Mutating a minibinder against a HIT domain-containing protein

The target is a HIT (histidine triad) domain-containing protein from Propionibacteriales, and the binder is an 81-residue minibinder.

Target sequence: MFCAFDDGQFAVLMGRYQPTGPGYALVVPYAHIPDLHSLSQSECGQVLHLVARVSAGITSAFDVTGTTVVENNGRPGQSVMHLHFHVVPRWEGDRYPRRTEKPESDRVLAEQSARLAAVLGSSTGRPR

Starting binder: MLVVKVYLIDDDGNRVELPVDAELSEKSAVIFSVEGNNAIAYFEGDTLVVDDLDLPDPSPYKFTVEIDDDAGTVDITAEKV

Folding the sequences together gives this model.
């Protein structure tokens, strides 16, 4: 393994199949945590701080202007059912995917915000 | 806990043991290397899953898993497809 960090709780691995270029990294827990929904609040803080360090480190070490961080939860996006963050190096003119969707209407967004707010319960996200 | 052994079928068809020193449980994953590729083993319910961590699908390897509950071992064999 090409490991850039390992504290016994999380590993940072260099990916062999690089989507844009050098510096593509994976952040992976050793504990079997299936997805983002399974993290404790403490684990969220630990892993996100590590992802931030990795992102900054990639930007410096590989002379790129940015990163895209991706974590997939459940099918179809997640195929390996063990939590892992992709940290992808980015620059102007890379071949990373692009959005082509038209904007949604205010009426539909109001309905969607109300549905999510109901699931979140007492959250402060009022849709009005 | 299962003691994990990992093997590679080399170009000559010989089964070669890889240097993996790990134990697997329902609470843990084993992360290992096959010819520099990142692979992972973990339980999904009662099923032991072995897969690549690489983004492009499909995996360059076929993984075969043999569990011996009496011996407390799991043998993982990788073969390039």
């Amino acid at each position: 393994m090409f490991c850039a960090f390992d504290d016994g709780q999380f590993a940072v691995l260099m990916g062999r199949y690089q989507p844009t270029g050098p510096g593509y990294a994976l952040v992976v827990p050793y504990a079997h945590i299936p997805d983002l929904h399974s993290l404790s609040q403490s684990e969220c803080g630990q892993v996100l701080h590590l992802v931030a360090r990795v992102s900054a480190g990639i930007t410096s070490a590989f002379d790129v202007t940015g990163t895209t961080v991706v974590e997939n939860n459940g099918r179809p996006g997640q195929s390996v059912m063990h939590l892992h963050f992709h940290v992808v190096p980015r620059w102007e003119g890379d071949r990373y995917p692009r959005r082509t969707e038209k904007p949604e209407s205010d009426r539909v967004l109001a309905e969607q915000s109300a549905r999510l707010a109901a699931v979140l319960g007492s959250s402060t996200g009022r849709p009005r | 806990m299962l003691v994990v052994k990992v093997y590679l079928i080399d170009d000559d068809g010989n089964r070669v043991e890889l240097p993996v020193d790990a134990e697997l449980s329902e609470k843990s994953a084993v992360i290992f290397s096959v010819e520099g590729n990142n692979a992972i083993a973990y339980f999904e319910g009662d099923t032991l899953v072995v897969d690549d961590l690489d983004l492009p699908d499909p995996s360059p390897y076929k993984f075969t898993v043999e569990i011996d509950d009496d011996a407390g071992t799991v043998d993982i064999t990788a073969e390039k497809v």

The target's site combines nonpolar strand residues, including L13, L26 and V28, with loops carrying M1, R16, Y17, Y30 to H32, S79 to H82, H84 and R99 to E101. All structures and binding effects here come from computation, not measurement. Each trial mutates the baseline, meaning the best design so far.

Predicted binding of the target after F32N deteriorates. The binder's F32, on strand 4, only grazes target M1, and the variant cannot be placed reliably on the target. So marginal a contact does not explain the loss, though the ring may support the binder's own fold.

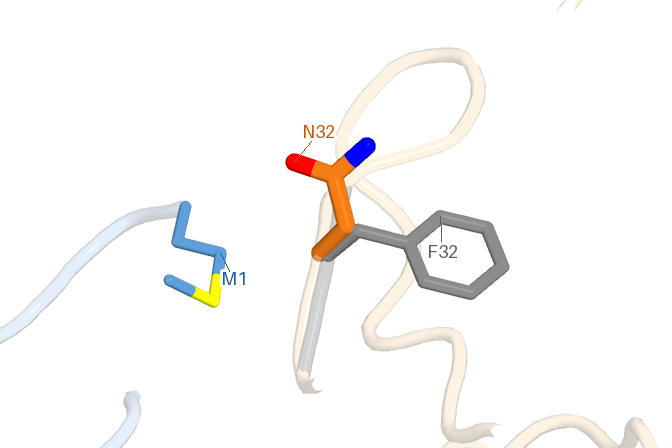
F32N beside target M1, with the old side chain in gray, the new one in orange and the target in blue. In every panel, a dashed line is a polar contact in that particular model; the description keeps to bonds found in a majority of the models.

As for I31S, the binder ends up binding far worse in the prediction. I31, also on strand 4, rests against target M1, V28 and Y30, whereas the serine variant has no dependable modelled arrangement. A small polar side chain probably leaves this hydrophobic patch uncovered.

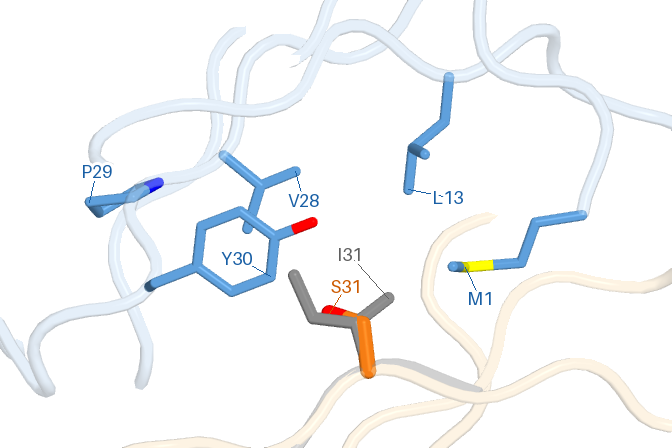
I31S with target M1, L13, V28, P29 and Y30.

The D51V variant's predicted engagement with the target intensifies. Both residues at this strand 6 position touch target V80, but valine offers it a nonpolar partner, plausibly sparing the cost of stripping water from a charge. Nearby, binder L53 gains target L26 and V80, and binder P56 trades target Y17 for V80. Binder A29 and E44 lose touch with target H82 and M81, respectively. D51V joins the baseline.

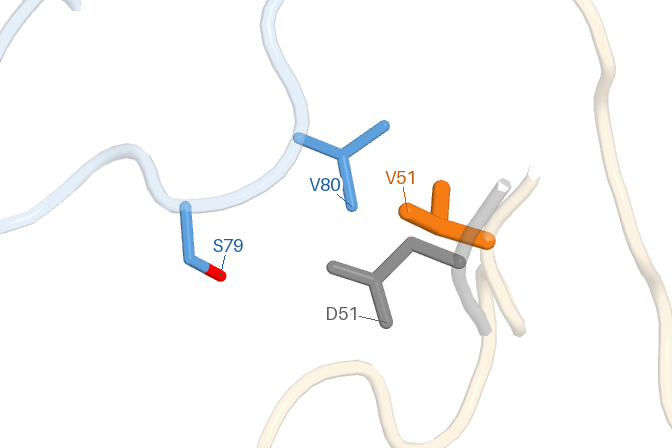
D51V with target S79 and V80.

With L53V, computed binding goes down. From its loop, the binder's leucine reaches target L26, V80 and H84. Valine keeps only V80, and binder P56 loses its own contact there. Valine is still hydrophobic but one carbon shorter, so reach seems to matter.

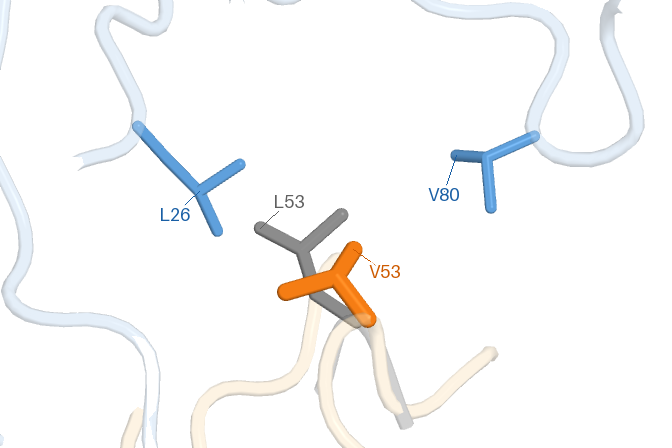
L53V with target L26 and V80.

The next trial evaluates N38T, which is predicted to bind more weakly than the baseline. N38, on strand 5, lies against target L13 and hydrogen bonds to the backbone of target M14. Threonine merely brushes target M1 and L13, and binder D54 comes away from target R16. Its hydroxyl probably sits too close to the main chain to replace the amide.

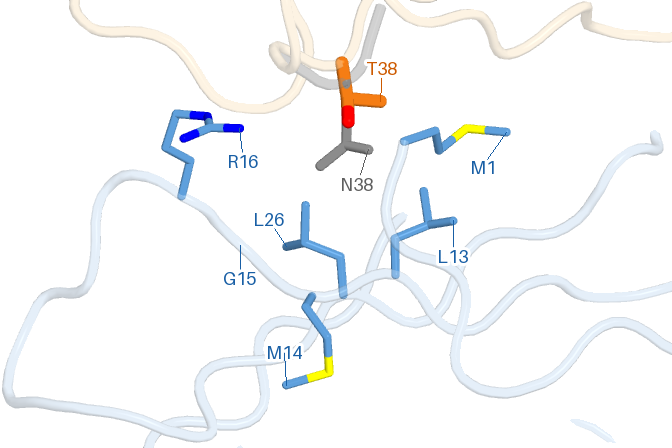
N38T with target M1, L13, M14 and R16.

After G36E, modelled binding deteriorates. The backbone of this binder loop hydrogen bonds to target R16 in both designs, and glutamate adds packing and a salt bridge with that arginine. The added contacts do not account for the result. Glycine may allow a loop shape that other residues strain to adopt.

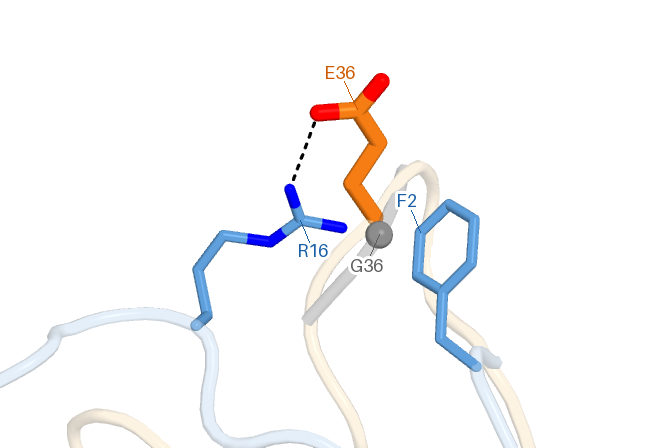
G36E with target F2 and R16.

As for Y42L, the binder is expected to end up binding far worse. On strand 5, Y42 lies against target H32, M81 and H82 and hydrogen bonds to the M81 backbone. Leucine yields no trustworthy complex, perhaps because it supplies neither a broad, flat ring nor a hydroxyl.

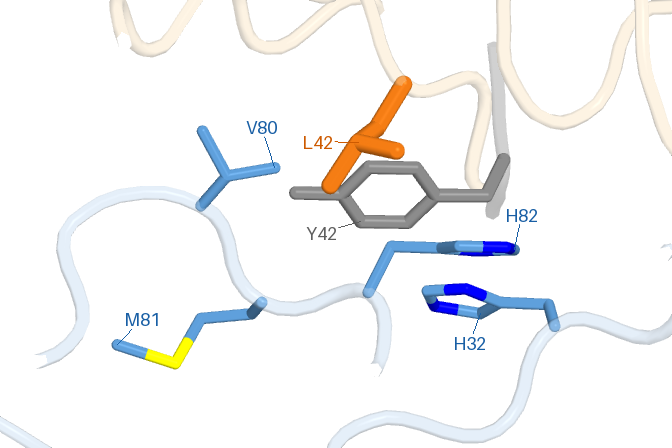
Y42L with target H32, V80, M81 and H82.

The Y42R variant's predicted engagement fades sharply. In place of the tyrosine's fit against target H32, M81 and H82, there is again no reliable placement. Arginine is long and can donate hydrogen bonds, but a flexible, charged chain appears a poor substitute for an aromatic ring here.

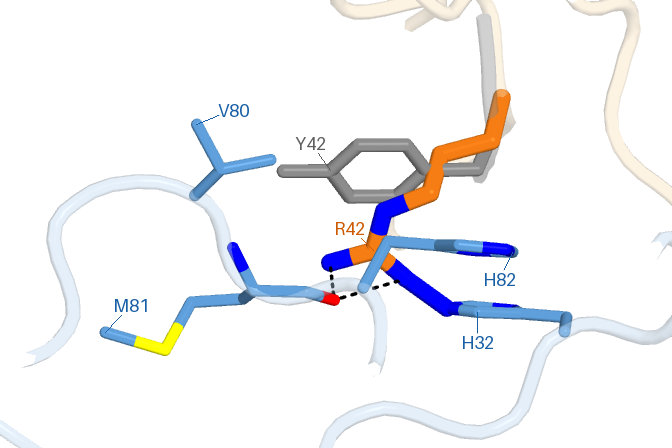
Y42R with target H32, V80, M81 and H82.

What happens to computed binding with A29F is that it goes down steeply. A29, in a binder loop, makes a backbone-to-backbone hydrogen bond with target Y30, and with phenylalanine the binder's position becomes uncertain. Such a bond holds two main chains close together, which may leave no room for a bulky ring.

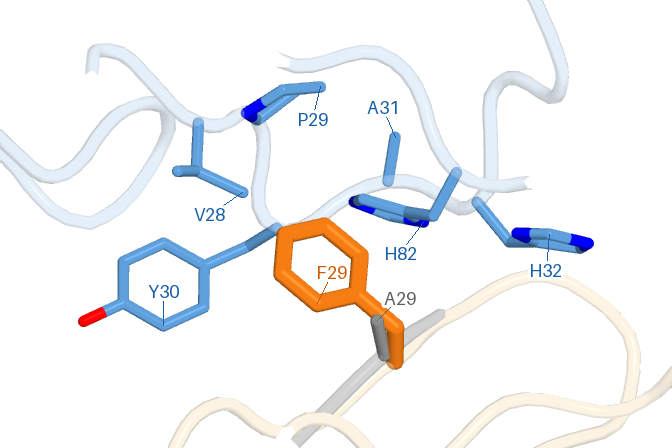
A29F with target V28 to H32 and H82.

With N38V, the binder is predicted to bind far more weakly than the baseline. Valine touches target M1, giving up asparagine's packing on target L13 and its bond to the M14 backbone. Valine is shaped much like threonine but has no polar group, so its larger loss suggests that polarity matters here as well as shape.

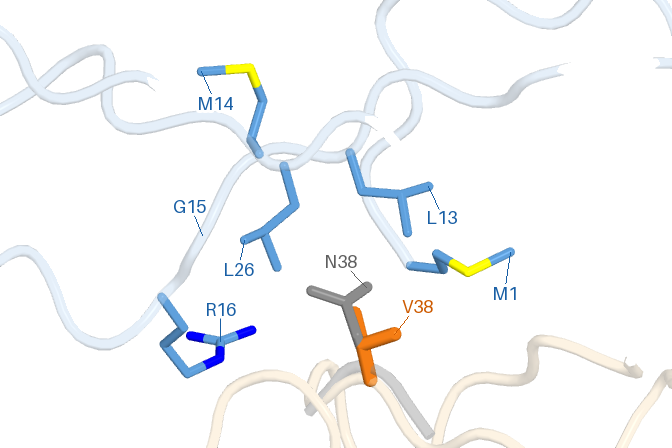
N38V with target M1, L13, M14 and R16.

Modelled binding after I31H deteriorates greatly. Histidine keeps isoleucine's contacts with target M1, V28 and Y30 and adds a hydrogen bond to the backbone of target P29, so contacts alone do not explain the drop. Taken with the serine result, it suggests that this patch prefers a nonpolar side chain, and that one hydrogen bond cannot repay the burial of a polar ring.

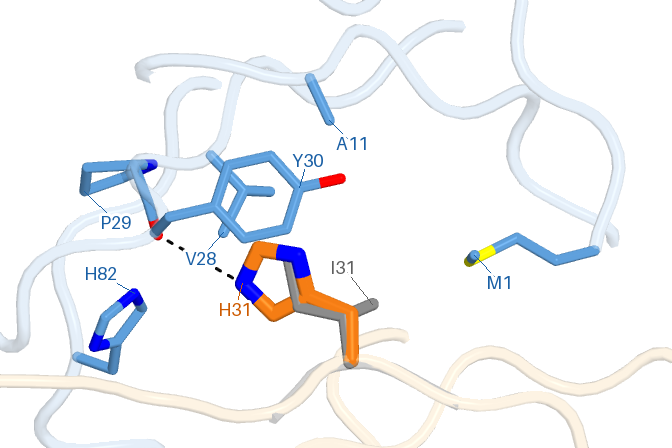
I31H with target M1, V28, P29 and Y30.

As for N38R, the binder ends up with far worse predicted binding. No convincing complex emerges to replace the one in which asparagine meets target L13 and M14. Arginine is probably too large for the space. All three replacements point to a need for a compact polar group in just the position the amide occupies.

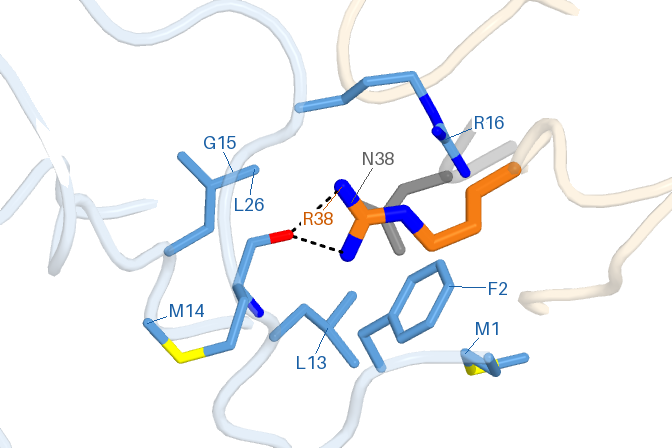
N38R with target M1, F2, L13, M14 and R16.

The Y42F variant's computed engagement fades. Phenylalanine packs against target H32, V80, M81 and H82 but cannot hydrogen bond to the M81 backbone. Binder D54 and P56 also lose their contacts with target R16 and V80, respectively. Because only the hydroxyl is removed, this trial isolates its value, while the larger losses with leucine and arginine suggest that the ring contributes too.

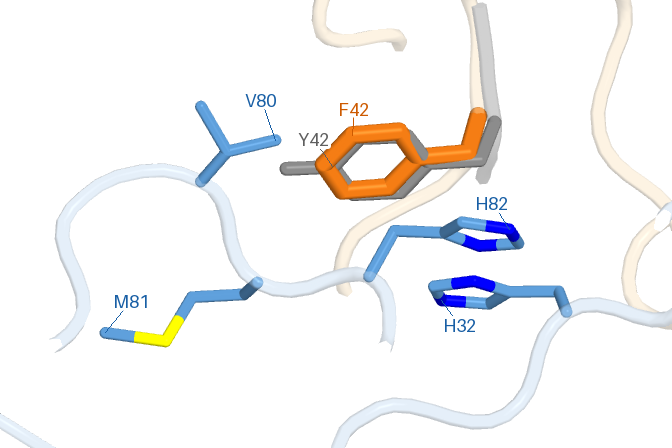
Y42F with target H32, V80, M81 and H82.

With G36Y, predicted binding goes down. Tyrosine preserves the backbone hydrogen bond to target R16 and adds packing against it, while binder P56 picks up target S79. Once more, extra contacts fail to explain the outcome. That two such different side chains both lose supports the idea that this loop relies on glycine's backbone freedom.

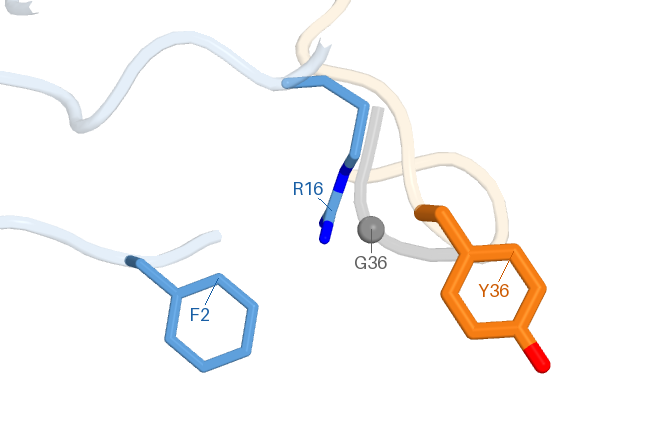
G36Y with target F2 and R16.

The next trial evaluates L55R, which is predicted to bind far more strongly than the baseline. Leucine in this binder loop touches only target Y17. Arginine keeps that contact and extends to another target loop, where it lies against R99, hydrogen bonds to the T100 backbone and forms a salt bridge with E101. Its long stem probably does leucine's job while its charged tip finds new partners, apparently outweighing repulsion from the nearby R99. L55R joins D51V in the baseline.

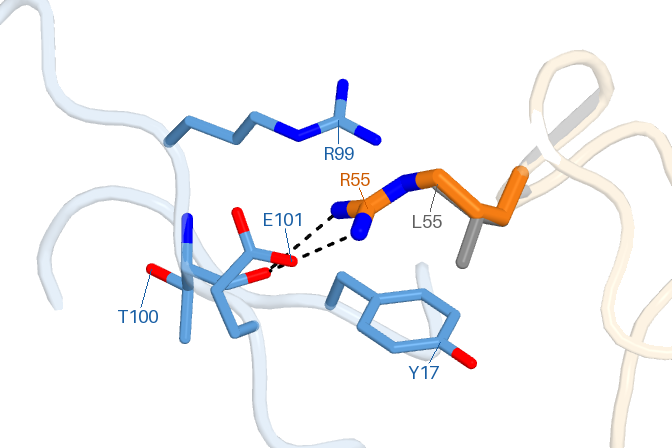
L55R with target Y17, R99, T100 and E101.

Expected binding after L53Y deteriorates severely. Tyrosine retains leucine's contacts with target V80 and H84 but exchanges target L26 for V28. That swap hardly explains so large a loss, though a rigid ring with a polar tip may fit poorly here. With the smaller valine also losing, leucine looks well matched to the space.

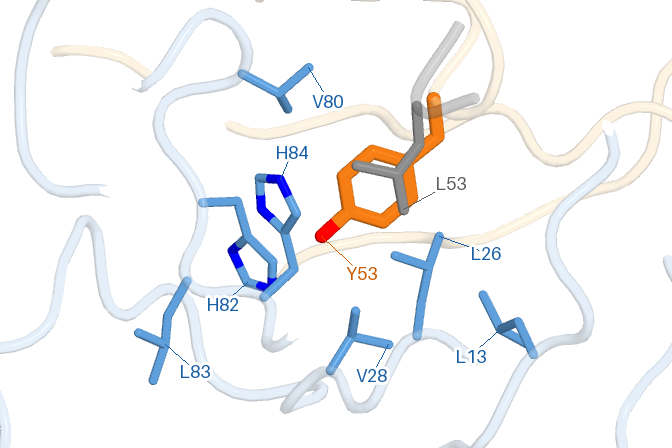
L53Y with target L26, V28, V80 and H84.

The best design overall carries D51V and L55R. It is predicted to bind far better than the starting binder, and its interface is modelled with confidence.

Final binder: MLVVKVYLIDDDGNRVELPVDAELSEKSAVIFSVEGNNAIAYFEGDTLVVVDLDRPDPSPYKFTVEIDDDAGTVDITAEKV

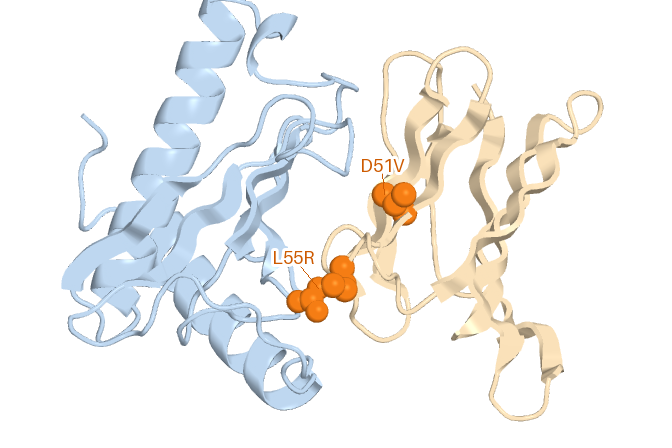
The whole final complex, with the target in pale blue, the binder in pale orange and the D51V and L55R side chains as orange spheres.

Against this target, the predictions favor nonpolar side chains of suitable size on the hydrophobic patches: binder I31 against target M1, V28 and Y30, binder V51 against target V80, and binder L53 among target L26, V80 and H84. They also favor polar groups that reach the target's backbone: the amide of binder N38 to M14, the hydroxyl on the aromatic ring of binder Y42 to M81, and the tip of binder R55 to T100, with a salt bridge to target E101 alongside.

Elsewhere on the binder, the predictions favor keeping A29 and G36 small where the main chain makes the hydrogen bonds, and retaining F32 despite its slight contact. They argue against polar residues at 31, a negative charge at 51, a nonaromatic residue at 42, and exchanging N38 or L53 for shorter or bulkier side chains. Added contacts appear to help only when the new residue also suits its surroundings.